Scientist: The target is a transglutaminase-like domain-containing protein from Methylococcaceae: MKILALSGSLRAVSINSAVLRVVKQLAPASIEVGLFSGLGDLPLYNPDLENAPPAVALQLRNEVASADALLIASPEYAHGVTGTIKNALDWLVAFEGFVDKPVVVLNASPRAHHADAALRETLVTMSATLIEVASIALPLPSANIGGAELLAMPEIVSLLTGVLTKIQRRVKLLPDMKSFLGCSVYIDSQHPAIVAQAAKLAEGCADEEAIAKRCFEFVRDEIKHSWDYRLNPVTCKASEVLIHGTGYCYAKSHLLAALLRANGIPAALCYQRLTLDGDQPPYCLHGLNAVYLPQHGWYRIDARGNKPGVNADFCPPLEKLAFPIVNSFEQDLPDIHAEPLTAVIKALTEHQTVEQVYQNLPDVAATEQ

The starting minibinder is: SARADLVFNFILDPEMVAEYTREDLIVVLRQRIFIVRRRMRRRGSNLVLERQLERLEEYLAEVEA

Colleague: Every structure and binding outcome here is a computed prediction, with nothing measured.

Scientist: In the first round, is the binder's M16E variant predicted to bind the target worse?

Colleague: Yes, far worse. M16, in helix 2, rests against target Q190 and H191, whereas the glutamate variant has no reliable placement on the target. Replacing a flexible, nonpolar side chain with a charged one probably spoils that packing. The starting design remains the reference.

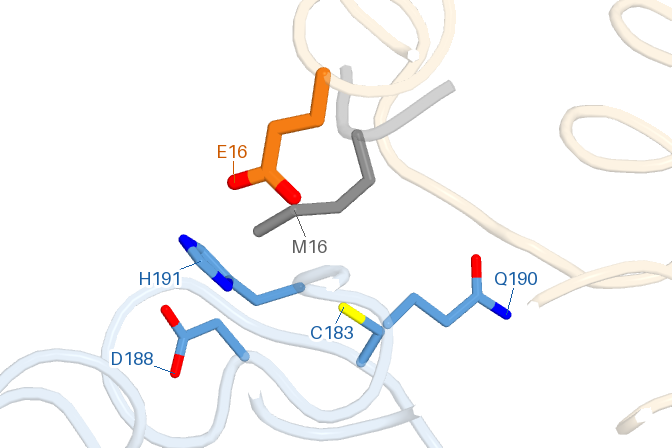
M16E laid onto the earlier pose near target C183, D188, Q190 and H191, with the old side chain gray, the new one orange and target residues blue. Here and below, any dashes link polar atoms that lie close in one sampled model; the text counts only contacts that most of the models share.

Scientist: Could D13Q/R32I weaken the interaction?

Colleague: Yes, it likely does, so both are dropped. In the binder's loop, Q13 retains the backbone hydrogen bond to target Q190 but loses aspartate's packing on C183. Position 32, in helix 3, has no lasting contact either way. Binder helix 1 also loses packing on target L58 and F95. Neither change can be blamed separately.

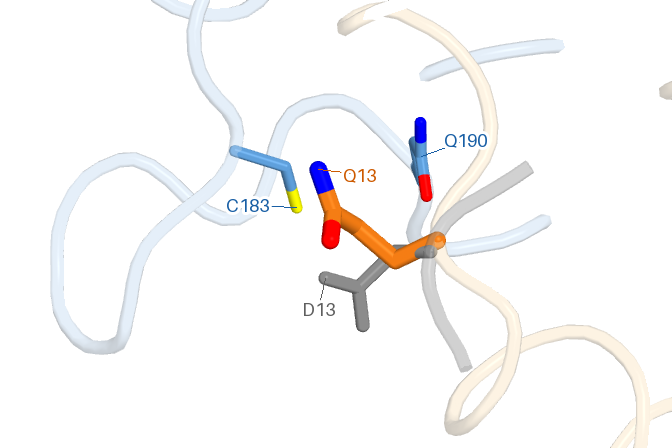
D13Q with target C183 and Q190, the old binder laid onto the new pose.

Scientist: Give me a call on M16D/V48T: keep, cut, or indifferent?

Colleague: Cut; predicted binding worsens sharply, with no trustworthy pose. Binder V48, in helix 4, normally sits against target V93, A94, V99 and M126, and threonine makes it more polar. But an acid at binder position 16 has already been costly alone, so M16D could account for the whole loss.

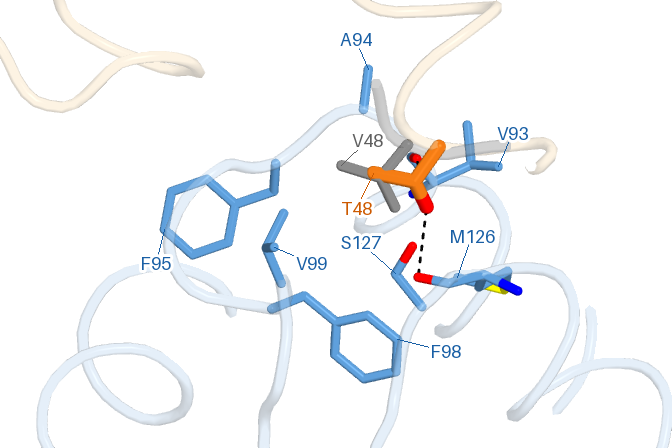
V48T near target V93, A94, V99 and M126.

Scientist: Report the expected outcome of L12P/I35V relative to the reference.

Colleague: Likely much impaired, and the complex is too uncertain to read. Binder L12 only grazes target Q190, while I35, in helix 3, lies against target N263 and G264. Proline could distort the loop and valine could leave a gap, but this round cannot separate them.

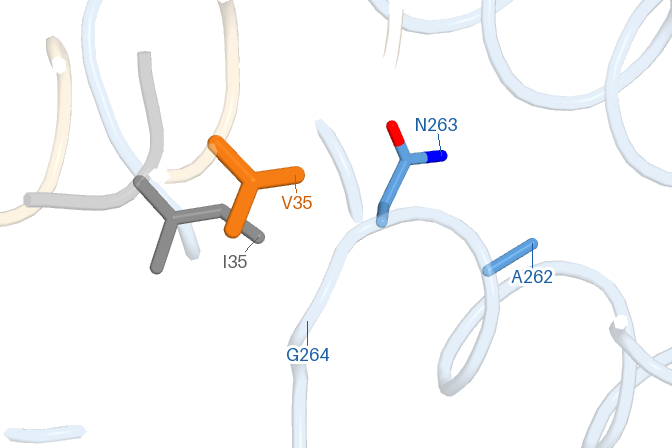
I35V near target A262, N263 and G264.

Scientist: Does the D13Q/Q52I variant bind less well than the reference?

Colleague: No, about as well in the prediction, so the reference stays. This time binder Q13 keeps its contacts with target C183 and Q190 and adds a hydrogen bond to the C183 backbone. In helix 4, I52 trades glutamine's hydrogen bond to target E96 for packing on A94 and E96. Elsewhere, binder R32 gains a salt bridge to E96, while F10 leaves target A65 and F95. Gains and losses may cancel.

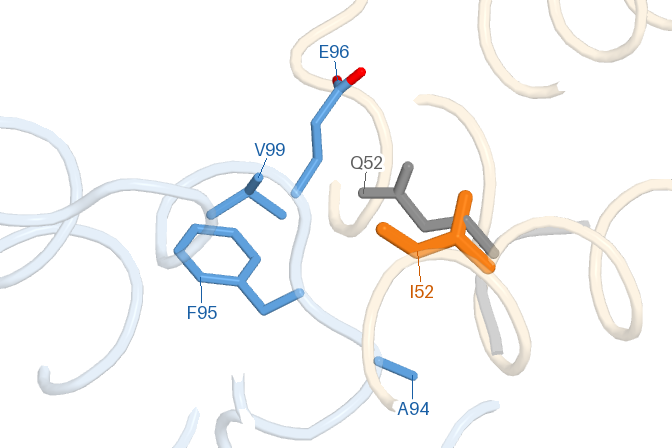
Q52I near target A94, F95, E96 and V99.

Scientist: Weaker or stronger: the binder with Y20M?

Colleague: Predicted weaker, so tyrosine stays. This binder loop residue packs on target P192 and hydrogen-bonds to the Q190 backbone. Methionine preserves the packing but has no hydroxyl for that bond. Binder I11 also loses its backbone bond to Q190, suggesting that tyrosine helps hold the neighboring loop in place.

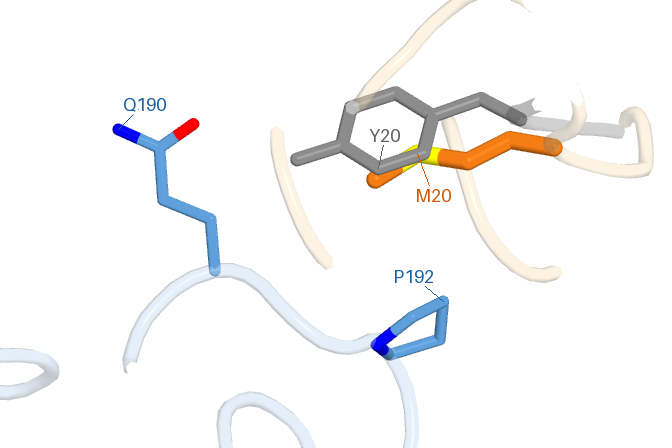
Y20M with target Q190 and P192.

Scientist: Is the F10M/Q52E variant going to bind worse?

Colleague: No, about equally by prediction, and neither change is kept. In binder helix 1, M10 gives up phenylalanine's packing on target A65 and F95. Binder E52 replaces a hydrogen bond to target E96 with a nearby like charge. Both look unfavorable, though new packing of binder V48 on F95 and E96 may compensate.

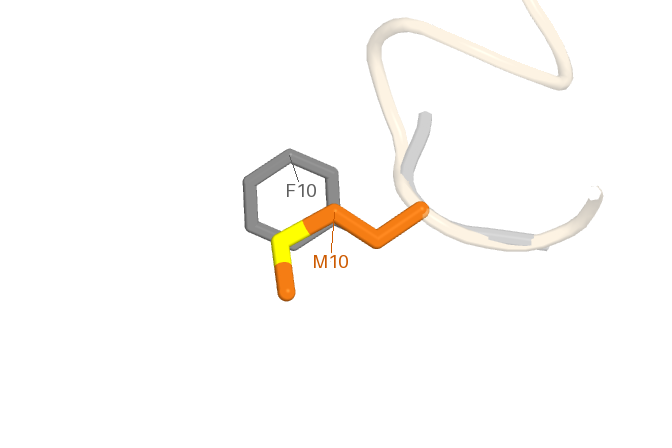
F10M, the old binder laid onto the new pose, with no target residue close enough to draw.

Scientist: Could I35A weaken the interaction?

Colleague: Yes, it likely weakens it greatly, leaving no dependable pose. Alanine removes most of the binder side chain that covers target N263 and G264. Glycine has no side chain to fill the gap, so the binder probably must supply the bulk. That also fits the earlier result with valine. I35 stays.

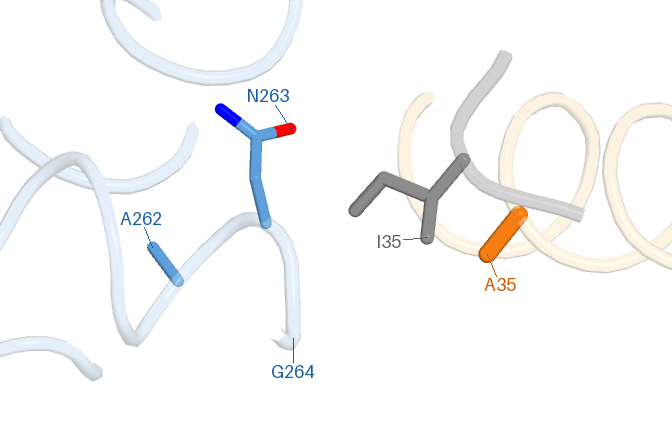
I35A near target A262, N263 and G264.

Scientist: Keep, cut, or indifferent on D13Y/R38S?

Colleague: Cut; predicted binding falls steeply and the placement becomes uncertain. Binder R38, in helix 3, forms a salt bridge with target E208 and a hydrogen bond to the N263 backbone. Serine lacks both the charge and the reach. Tyrosine might also crowd the binder loop beside target C183, so either change could be responsible.

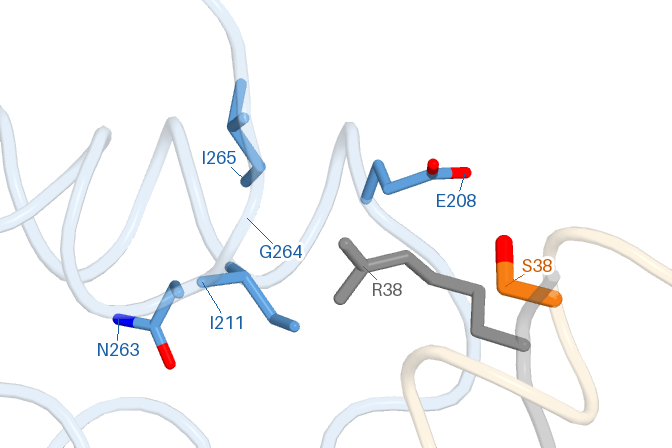
R38S near target E208, I211, N263 and G264.

Scientist: What is the expected outcome of D5V/Q31Y?

Colleague: Likely far below the reference, with no convincing pose. Binder D5, in helix 1, sits near the like charge of target E50, so valine might seem a relief. However, binder Q31, in helix 3, packs on target V195 and A199 while hydrogen-bonding to N263 and the A262 backbone. A bulky ring may not fit there, although neither change is isolated.

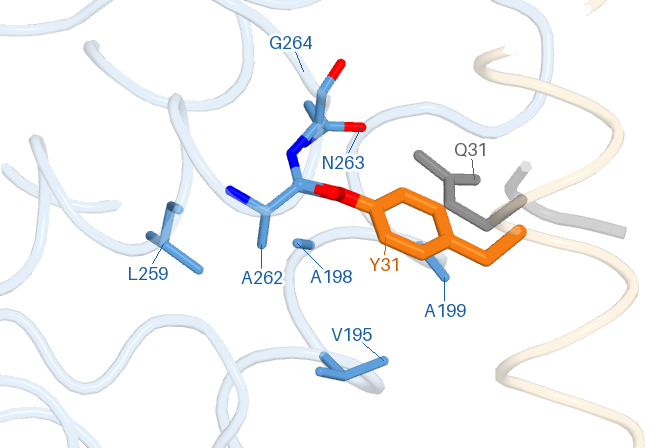
Q31Y near target V195, A199, A262 and N263.

Scientist: Does the S1Q variant bind less well than the reference?

Colleague: No, it is predicted to bind better and becomes the reference. At the binder's N-terminus, serine's backbone hydrogen bond to target N51 gives way to packing by the longer glutamine. Binder N9 gains a hydrogen bond to target R61, and I11 settles on F95 and E96 as F10 leaves A65 and F95. The benefit may come from this wider rearrangement.

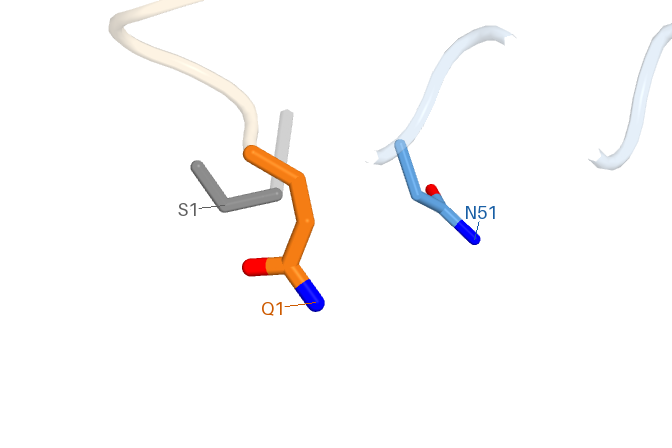
S1Q with target N51.

Scientist: Weaker or stronger with N9V?

Colleague: Neither, according to the prediction, so asparagine stays. In binder helix 1, valine loses the hydrogen bonds to target E50 and R61 but packs on A94. The backbone-to-backbone bond with target E96 survives, which may explain why such different side chains serve.

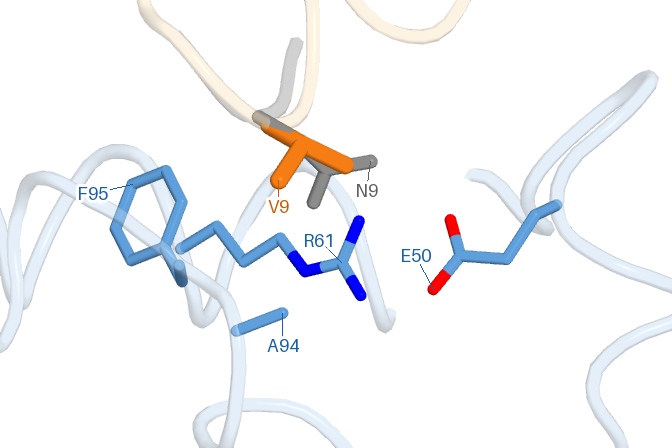
N9V near target E50, R61, A94 and F95.

Scientist: Is the D24N variant expected to bind worse?

Colleague: Yes, far worse, so it is dropped. Both side chains, in binder helix 3, pack on target P192, so the local contact doesn't explain it. Farther away, binder N9, I11 and L12 lose contacts with target R61, F95 and Q190, respectively. The charge might support the binder's own shape, but that is conjecture.

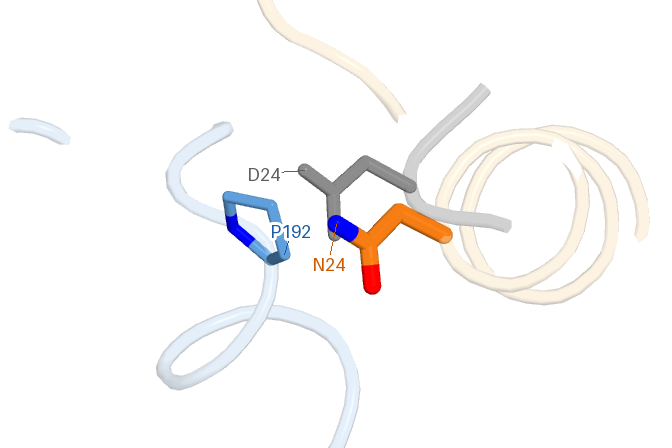
D24N with target P192.

Scientist: Could M16S weaken the interaction?

Colleague: Yes, likely by a lot, so methionine stays. In the current reference, binder M16 packs on target C183 and Q190, which serine hardly reaches. Binder I11 also loses its hold on target F95 and E96. Serine is uncharged, so the losses at position 16 probably reflect missing nonpolar bulk as well as any charge penalty.

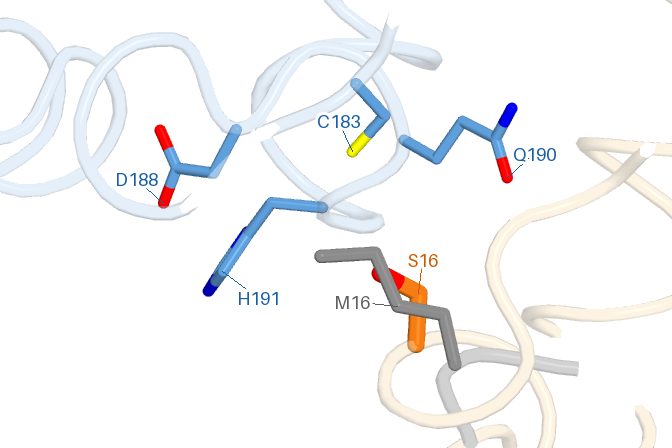
M16S near target C183, D188, Q190 and H191.

Scientist: Your call on I11E/L12F: keep, cut, or indifferent?

Colleague: Keep; predicted binding improves, making this the reference. In the binder loop, E11 still packs on target F95, loses the E96 contact and adds a salt bridge to target K178. Binder F12 lies against target Q190, as leucine does, but offers a broader face. Charge pairing, packing or both could explain the gain.

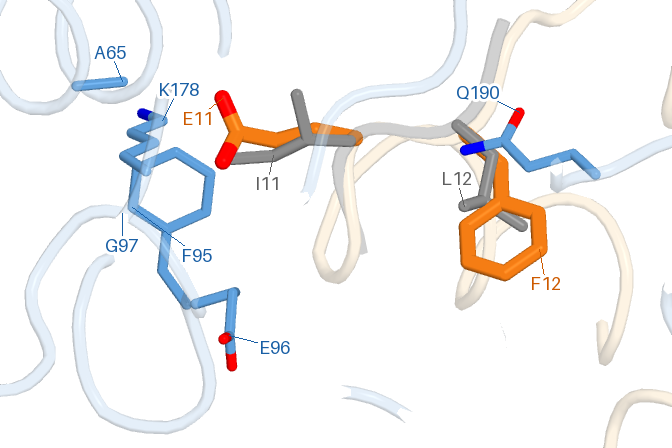
I11E/L12F near target F95, E96, K178 and Q190.

Scientist: Report the expected outcome of R42N/V48T.

Colleague: Likely improved, and both carry forward. In binder helix 3, N42 replaces arginine's salt bridge to target E208 with a hydrogen bond and gives up packing on P294. Binder T48 still packs on target V93 and M126 and now hydrogen-bonds to their backbones, though it loses A94 and V99. Threonine is shaped like valine but has a hydroxyl, which plausibly suits that site. The credit belongs to the pair, but it supports M16D as the earlier culprit.

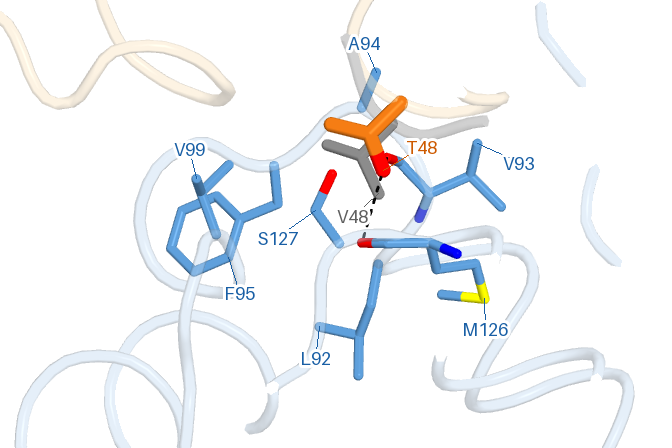
V48T near target V93, A94, V99 and M126.

Scientist: Does the F12T variant bind less well than the reference?

Colleague: Yes, far less well in the prediction, so phenylalanine stays. Threonine in this binder loop scarcely meets target Q190. Binder A4 also loses target N51, and F8 shifts from target P53 and L58 to Q190. A large nonpolar residue at position 12 seems to keep helix 1 seated.

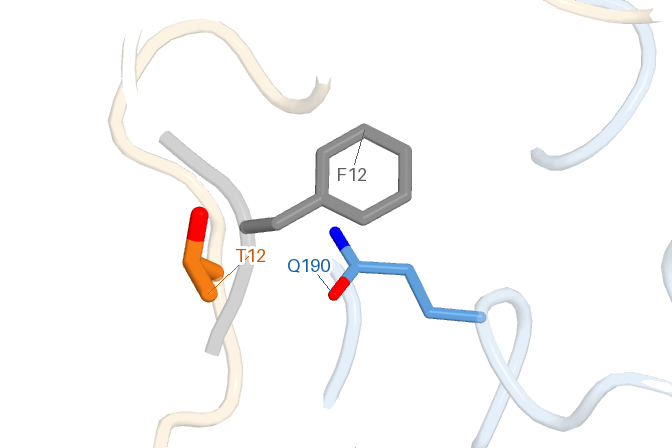
F12T with target Q190, the old binder laid onto the new pose.

Scientist: Which design is best overall?

Colleague: The one carrying S1Q/I11E/L12F/R42N/V48T, which has a confidently modelled interface and is predicted to bind far better than the start: QARADLVFNFEFDPEMVAEYTREDLIVVLRQRIFIVRRRMRNRGSNLTLERQLERLEEYLAEVEA

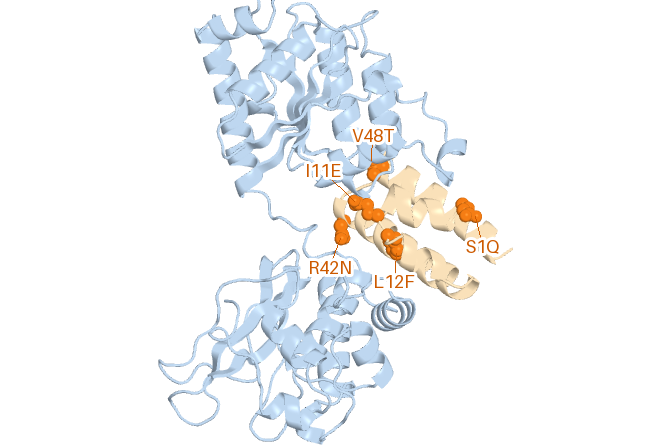
The final complex, with the target pale blue, the binder pale orange and side chains that differ from the start as orange spheres.

Scientist: What does this target want from a binder?

Colleague: Around target C183, Q190 and P192, the predictions favor large nonpolar side chains at binder positions 12 and 16, tyrosine's hydroxyl at 20 and, for unclear reasons, aspartate at 24. Along binder helix 3, they favor isoleucine's bulk at 35 against target N263 and G264. Binder Q31 and R38 also appear worth preserving for their bonds to target N263 and, for R38, E208, though that evidence comes from paired changes.

They also favor binder Q1 beside target N51, E11 together with F12, and N42 together with T48, which bonds to the target backbone at V93 and M126. The salt bridge from E11 to target K178 does not persist in the final model, so it is a doubtful anchor. Binder positions 9, 10 and 52 look more tolerant. The predictions argue against shrinking 12, 16 or 35, putting an acid at 16, swapping the tyrosine at 20 for methionine, or neutralizing 24.